A phenylalanine, lying among other hydrophobic side chains on a helical surface, marks this site on the Protein MIS12 homolog from Marchantia polymorpha. The binder is a three-helix minibinder of 63 residues.

Target sequence: MEGRQEPELSLRCQTFNRHFSQAMHALLTSCTRKEVVGYFSHFEPQTQEYLYKVYALVGAQIRENVIAEFDSICKEHQVYEVLDHVSDRALISADGAGDHIHPEKVVKEVAVRRKLQEMEEVKRRLGLAQKENDSLEAQLKVLHLEIDNSQDQGSDNALYKKIQKANIELFKLLD

Starting binder: MKTKKEKQKERFLSALMEAIKENSPRLIALVVMAYAASEYGEDEDVVEYLTELVDEEIERRRR

Predicted starting complex, target first:
């Protein structure tokens, strides 16, 4: 799709991404091969090597999952916009009076706006969770009514009783 | 004697261990973002902002 131009990340945002990647790399390589193999000292050396390869594969999967969340967080919380706002506020201050806006105030102003947005998102998520909980309760009530109707003299009552009987017989065998 | 940087690194490592214990890639990402910002010299206001996002996610998960 090439009908619009997306803004390129600023140098500050690109540097931020690079620093995140560097920290992830340091985290995932913090245990040496010798240390990992040492935790599996009960196993034969061939098994130790296999387990190290599994450890490395799990680490790679963790890295991919965390990077996906990093991208999601940046979009959800407008992290790049906050970083660029500090730069934009500094440029506006340079054009203004001698008493300029402090970058600390700009970040806090954006943080307050972000907290208000988070409060609305929390309310929305709570509403969705309540709706799902209500739906599950309604489904449970319907299932309970279906079980009760099956226990009454109805067309499918015999099947429910057979299941109950089978369960009772299984518990007798466990004694 | 531990430096202030070493004490801060230990604090972030502790938060990261809790994030891994909860098996949350999202919380791990947030803690690493805050750690990277602090370690690589971002503005203190940016570090504080990212740390608040960590705290918000921790509270969200406890609710």
């Amino acid at each position: 799709m090439e009908g619009r131009q997306e803004p390129e990340l600023s140098l500050r945002c690109q540097t931020f991404n690079r620093h995140f990647s560097q920290a992830m790399h340091a985290l995932l390589t913090s245990c040496t091969r010798k240390e990992v193999v040492g935790y599996f000292s009960h196993f034969e050396p061939q098994t130790q090597e296999y387990l190290y390869k599994v450890y490395a594969l799990v680490g790679a999967q963790i890295r991919e999952n965390v990077i996906a969340e990093f991208d999601s967080i940046c979009k959800e919380h407008q992290v790049y916009e906050v970083l660029d706002h500090v730069s934009d506020r500094a440029l506006i201050s340079a054009d203004g009076a001698g008493d300029h806006i402090h970058p600390e105030k700009v970040v806090k102003e954006v943080a307050v706006r972000r907290k208000l947005q988070e409060m609305e998102e929390v309310k929305r998520r709570l509403g969705l969770a309540q709706k799902e909980n209500d739906s599950l309760e309604a489904q449970l009530k319907v299932l309970h009514l279906e079980i009760d109707n099956s226990q009454d003299q109805g067309s499918d009552n015999a099947l429910y009783k057979k299941i109950q009987k089978a369960n009772i017989e299984l518990f007798k065998l466990l004694d | 004697m531990k430096t202030k940087k070493e004490k801060q690194k230990e604090r972030f490592l502790s938060a990261l261990m809790e994030a891994i214990k909860e098996n949350s890639p999202r919380l791990i990402a947030l803690v690493v973002m805050a750690y990277a910002a602090s370690e690589y010299g971002e503005d203190e206001d940016v570090v504080e902002y990212l740390t608040e996002l960590v705290d918000e996610e921790i509270e969200r998960r406890r609710r």

All structures and binding outcomes here are computed estimates, and none has been measured. Mutations are always in the binder, and each variant is built on and compared with the best design so far.

## Positions 16 and 25

Problem: What does L16K+P25G do?

Solution: By the model, this variant is far less likely to bind. Binder Leu16 in helix 1 normally rests against target Leu27, and Pro25 in helix 2 against target Asn65 and Val66, but the variant cannot be placed reliably. Adding charge at a hydrophobic contact or loosening the backbone with glycine could each be responsible.

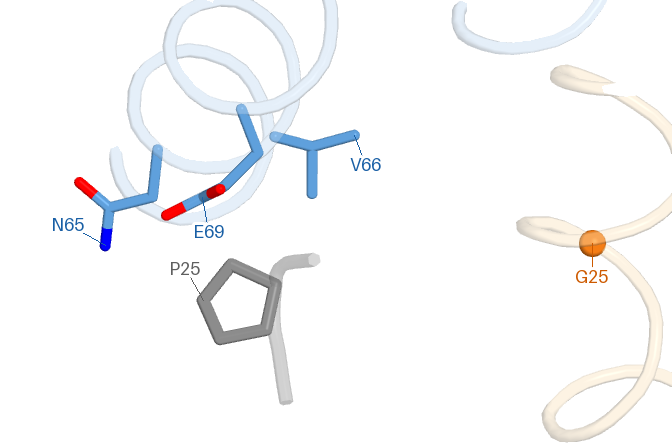
P25G near target Asn65, Val66 and Glu69, overlaid on the earlier pose, with the old side chain gray, the new one orange and target residues blue. These views use one predicted model apiece and draw its polar contacts as dashes; the text follows the consensus of the predictions, so the two can differ.

## Positions 16 and 29

Problem: How does L16Q+A29I fare?

Solution: Predicted binding becomes far less likely, with no dependable pose. Glutamine puts a polar group where the binder meets target Leu27, while isoleucine may crowd the spot where Ala29 of helix 2 meets target Glu69. The two effects cannot be separated.

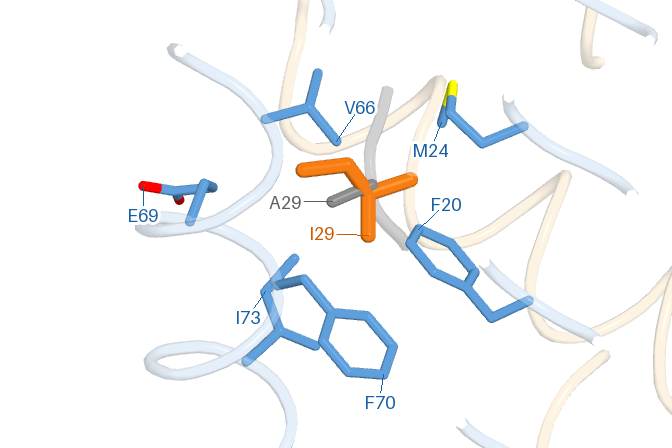
A29I among target Phe20, Met24, Val66, Glu69, Phe70 and Ile73.

## Position 60

Problem: What follows from R60K?

Solution: The modelled chance of binding is about the same. This helix 3 position stays positive and has no lasting target contact with either side chain. Elsewhere, binder Asp43 loses its salt bridge to target Arg12 at no apparent cost. The starting design stays in place.

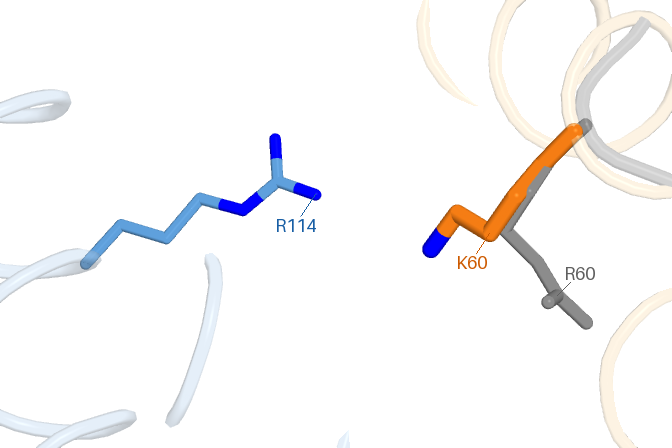
R60K near target Arg114, with the old binder overlaid on the new pose.

## Position 45

Problem: What is the effect of D45H?

Solution: The model finds this variant more likely to bind. In helix 3, Asp45 only grazes target Pro103, whereas His45 lies against target Glu104. Removing a negative charge near that glutamate plausibly helps. Binder Tyr40 also gains a hydrogen bond to target Gln22, and binder Tyr49 and Leu50 reach target Val110 and Val79 respectively, though the Asp43 salt bridge goes. D45H is carried forward.

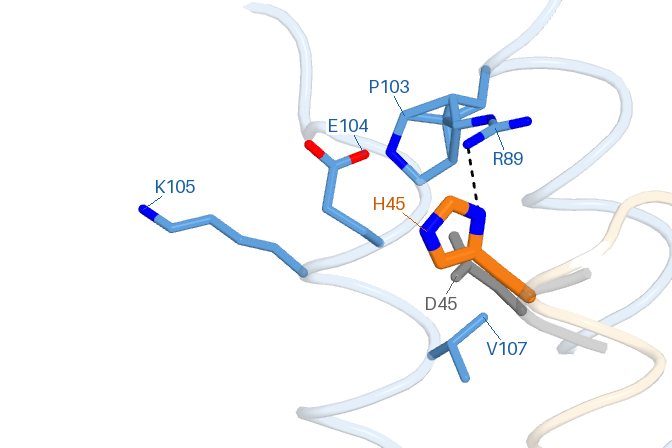
D45H beside target Arg89, Pro103, Glu104, Lys105 and Val107.

## Positions 33 and 42

Problem: What happens with M33V+E42T?

Solution: Binding is predicted to be far less likely, and the pose is uncertain. Met33 extends from binder helix 2 into a hydrophobic patch of target Phe16, Phe20, Phe70, Ile73 and Val79, which valine is probably too short to fill. The loop mutation also removes Glu42's salt bridge to target Arg12, so Val33 cannot take all the blame.

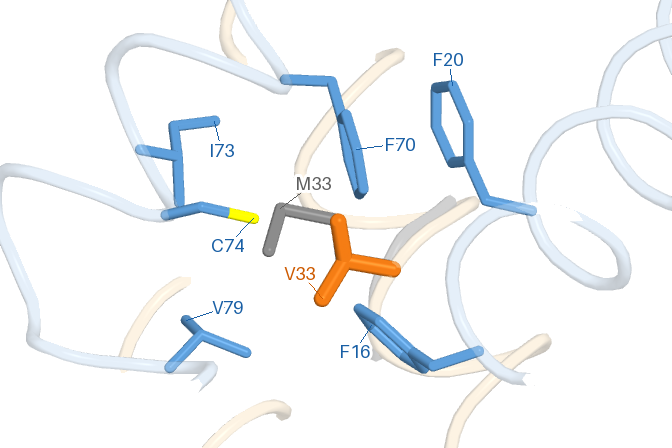
M33V among target Phe16, Phe20, Phe70, Ile73, Cys74 and Val79.

## Position 25

Problem: What does P25Y do on its own?

Solution: It leaves the binder less likely to bind, by the model. Tyr25 keeps proline's contacts with target Asn65 and Val66, adds target Ile62 and hydrogen-bonds to Asn65. These gains do not explain the decline, and the mutation is not kept.

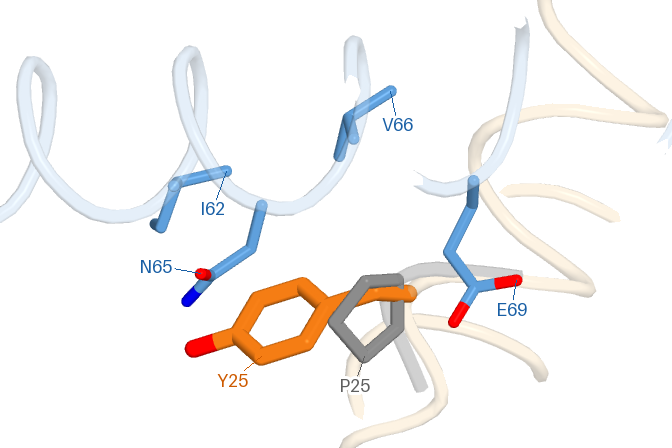
P25Y beside target Ile62, Asn65, Val66 and Glu69.

## Positions 25 and 49

Problem: How does P25T+Y49M compare?

Solution: The computed likelihood of binding falls sharply, and no trustworthy pose emerges. Tyr49 in binder helix 3 hydrogen-bonds to the backbone of target His77 and lies against target Val82, Val107, Val110 and Ala111. Methionine offers neither its ring nor its hydroxyl, though replacing Pro25 beside target Val66 may also matter.

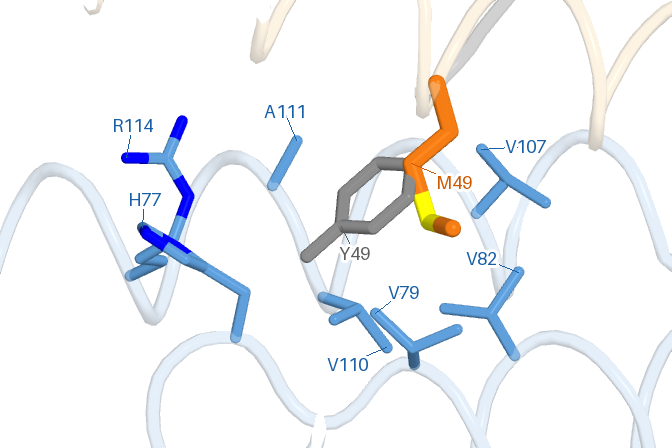
Y49M overlaid on the earlier pose, near target His77, Val79, Val82, Val107, Val110 and Ala111.

## Positions 11, 15 and 25

Problem: What comes of R11Y+A15V+P25S?

Solution: The model sees little change in the chance of binding. Positions 11 and 15 in helix 1 make no sustained target contact before or after, and Ser25 meets target Asn65 and Val66 as proline does. Binder His45 and Tyr49 pick up target Val107 and Arg114 respectively, to no evident benefit. Proline appears dispensable here, but the variant is not kept.

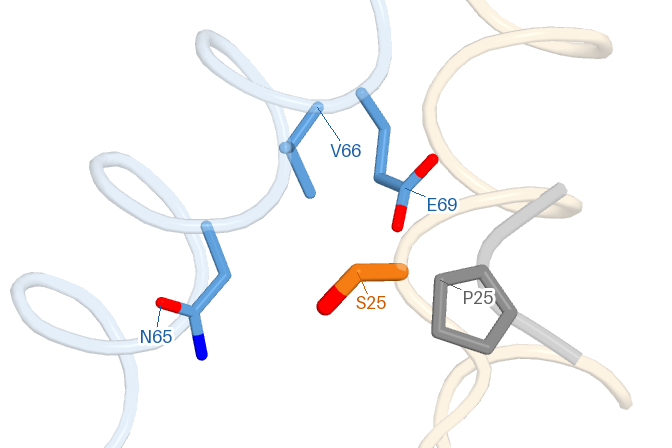
P25S beside target Asn65, Val66 and Glu69.

## Positions 25 and 49 again

Problem: What does P25F+Y49V do?

Solution: This pair is far less likely to bind, by the model, which cannot settle on a pose. Valine lacks the reach of Tyr49 and cannot supply its hydrogen bond to target His77. Phenylalanine also adds bulk near target Asn65 and Val66, so the cause remains ambiguous.

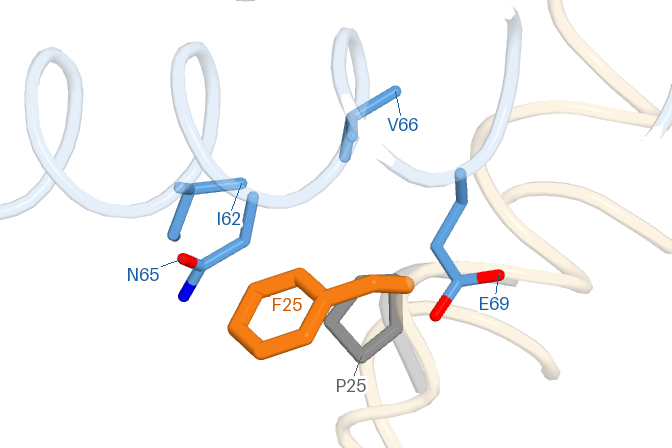
P25F overlaid on the earlier pose, near target Ile62, Asn65, Val66 and Glu69.

## Positions 32 and 42

Problem: What is the result of V32I+E42Y?

Solution: Binding becomes more likely in the model. Ile32 in helix 2 retains valine's contacts with target Phe20, Ala23 and Met24 and extends to target Leu28. In the loop, Tyr42 gives up the salt bridge to target Arg12, nestles against target Phe16, His19 and Leu83, and hydrogen-bonds to His19. Binder Tyr35 also reaches target Leu27. Fuller hydrophobic coverage may explain the gain, though neither mutation is isolated. Both are carried forward.

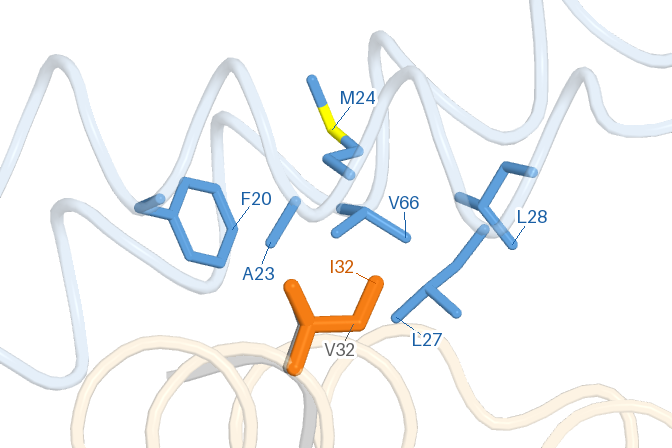
V32I among target Phe20, Ala23, Met24, Leu27, Leu28 and Val66.

## Positions 30, 35 and 37

Problem: How does L30F+Y35V+A37I fare?

Solution: The model rates it far less likely to bind. All three lie in helix 2. Phe30 still meets target Ile73 and Ile37 still only brushes target Phe16, but Val35 loses tyrosine's hold on target Leu27 and scarcely reaches Ala23. Despite small gains elsewhere, binder Ile32 loses target Leu28, Met33 loses target Val79, and Arg26 loses its hydrogen bond to target His77. Lost coverage or a shifted helix may be responsible.

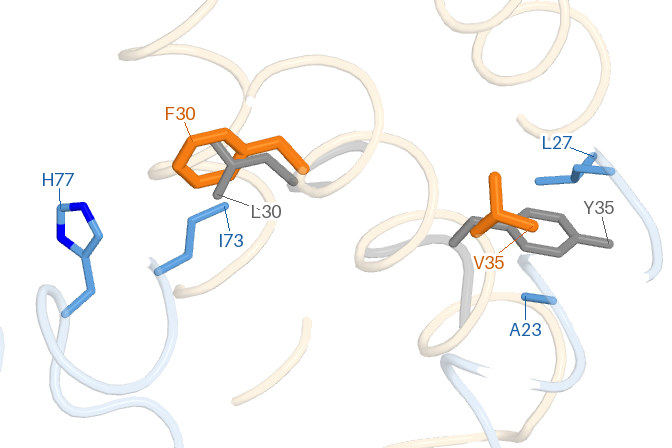
Y35V and L30F near target Ala23, Leu27, Ile73 and His77.

## Position 46

Problem: What does V46I change?

Solution: The predicted chance of binding hardly moves. Val46 in helix 3 touches target Val86, and isoleucine adds target Leu83. Either branched hydrophobic residue seems to suit this spot, and valine stays.

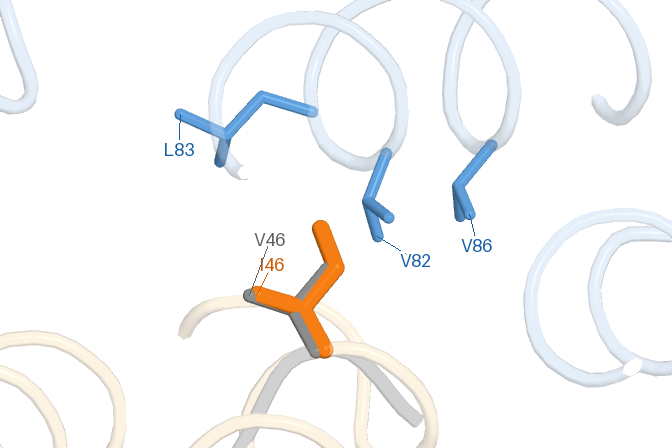
V46I beside target Val82, Leu83 and Val86.

## Positions 20, 38 and 50

Problem: What follows from I20K+S38N+L50F?

Solution: By the model, the variant is more likely to bind. In helix 1, Ile20 only skims target Leu28, while Lys20 hydrogen-bonds to the backbone of target Leu27. Phe50 in helix 3 meets target Phe16 and Val79 as leucine does, perhaps filling the space better. Position 38 in helix 2 has no persistent target contact either way. Binder Arg26 loses its hydrogen bond to target His77, and Tyr49 loses target Val110 and Ala111. Credit cannot be divided, and all three mutations are carried forward.

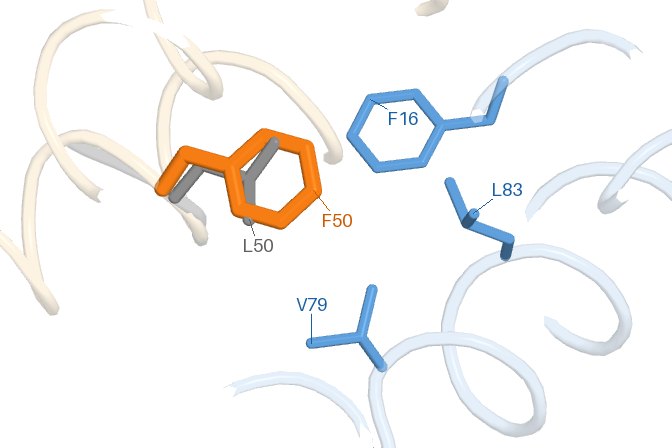
L50F near target Phe16, Val79 and Leu83, with the old binder overlaid on the new pose.

## Positions 11 and 44

Problem: What happens with R11Y+E44D?

Solution: Binding is about as likely as before, by the model. Position 11 again forms no stable contact, and shortening Glu44 in helix 3 removes only a glancing touch with target His100. Binder Ala36 gains target His19 while Asp43 loses target Val86. Both mutated positions look peripheral, and neither mutation is kept.

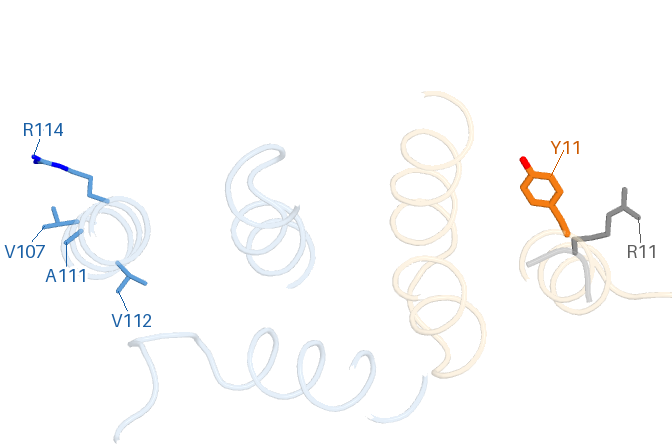
R11Y near target Val107, Ala111, Val112 and Arg114.

## Position 32

Problem: What is the effect of I32K?

Solution: This mutation makes predicted binding far less likely. Lys32 keeps target Phe20, touches Leu27 and hydrogen-bonds to the backbone of Ala23, but gives up isoleucine's snug fit against Ala23, Met24 and Leu28. Binder Ile28 also loses target Leu28. The hydrogen bond probably cannot repay the cost of putting a charge in this hydrophobic patch.

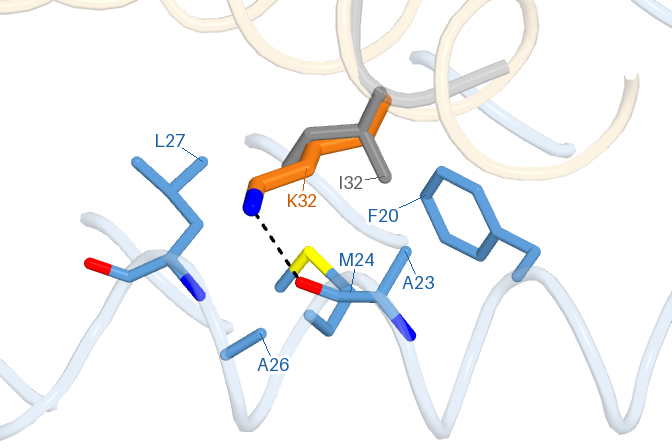
I32K near target Phe20, Ala23, Met24 and Leu27, with the old binder overlaid on the new pose.

## Position 25 again

Problem: What does P25Y do in the current background?

Solution: This time the modelled chance of binding is essentially unchanged. Tyr25 again adds target Ile62 to Asn65 and Val66, now without the hydrogen bond. The contacts do not explain why it is tolerated here, but its effect seems to depend on the rest of the binder. Proline stays.

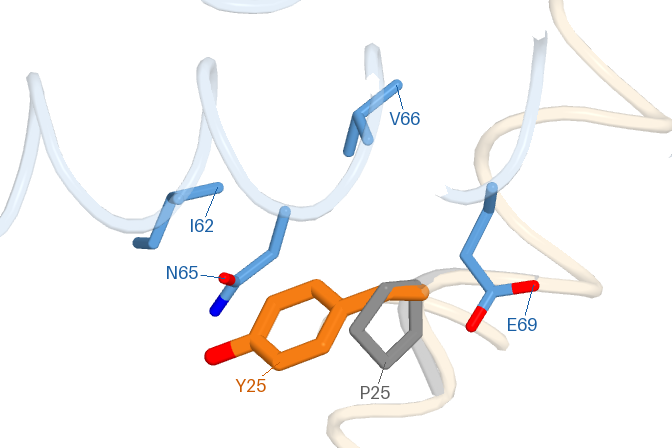
P25Y near target Ile62, Asn65, Val66 and Glu69, with the old binder overlaid on the new pose.

## Position 49

Problem: How does Y49W compare?

Solution: The model finds it about equally likely to bind. Trp49 drops the hydrogen bond to target His77 and instead lies against His77, Val79 and Val82. Binder Ala29 gains target Phe70, while Met33 and Val46 lose target Val79 and Val86 respectively. A large ring can apparently stand in for that hydrogen bond. Tyrosine is retained.

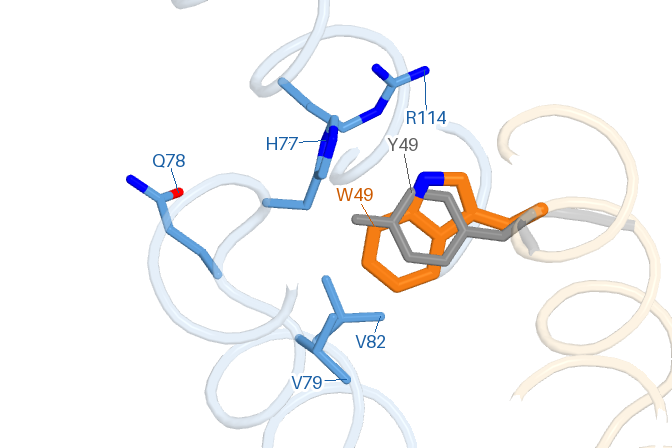
Y49W near target His77, Val79 and Val82, with the old binder overlaid on the new pose.

## Positions 11 and 36

Problem: What comes of R11L+A36K?

Solution: The variant is far less likely to bind, by the model, and has no reliable pose. Ala36 in helix 2 lightly touches target His19, Phe20 and Ala23, where a long, charged lysine may not fit. Position 11 has no regular target contact, making A36K the likelier cause, though it is not tested alone.

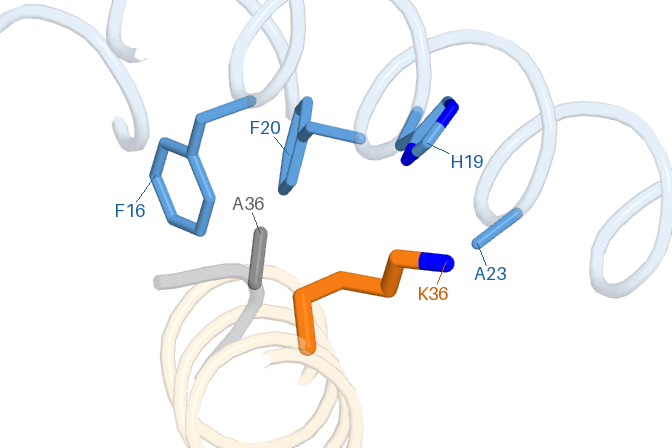
A36K beside target Phe16, His19, Phe20 and Ala23.

## What the target wants

The best design overall carries I20K+V32I+S38N+E42Y+D45H+L50F. It is predicted to be far more likely to bind than the start, with a confidently modelled interface.

Final binder: MKTKKEKQKERFLSALMEAKKENSPRLIALVIMAYAANEYGYDEHVVEYFTELVDEEIERRRR

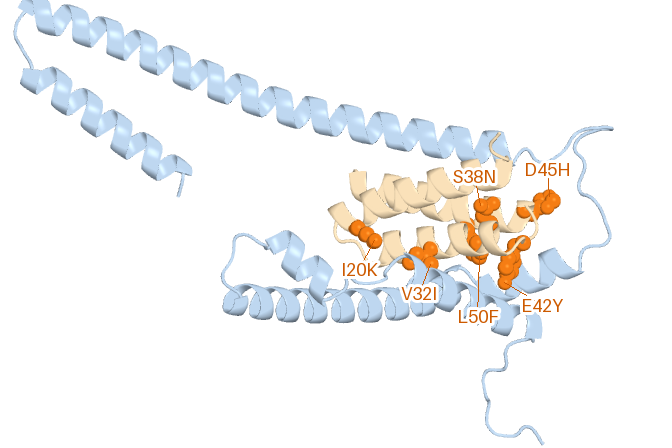
The final complex, with the target pale blue, the binder pale orange and side chains that differ from the start as orange spheres.

The predictions favor a hydrophobic center on binder helix 2: long Met33 reaching target Phe16, Phe20 and Phe70, and branched Ile32 covering target Phe20, Ala23, Met24 and Leu28. Binder Tyr42 and Phe50 surround target Phe16, while position 49 suits a large aromatic near target His77 and Val82. Binder Leu16 and Tyr35 cover target Leu27.

Polar contacts complete the favored interface, with binder Arg26 pairing with target Glu69 and Glu76, Lys20 bonding to the target backbone at Leu27, and Tyr40 and Tyr42 bonding to target Gln22 and His19. Histidine is preferred to aspartate at binder position 45, although it has no firm contact in the final pose.

The clearest thing to avoid in the predictions is lysine at binder position 32. Combined mutations also caution against polar residues at 16, bulk at 29 or 36, and smaller side chains at 33, 35 or 49. Extra contacts at 25 or 46 bring no predicted gain.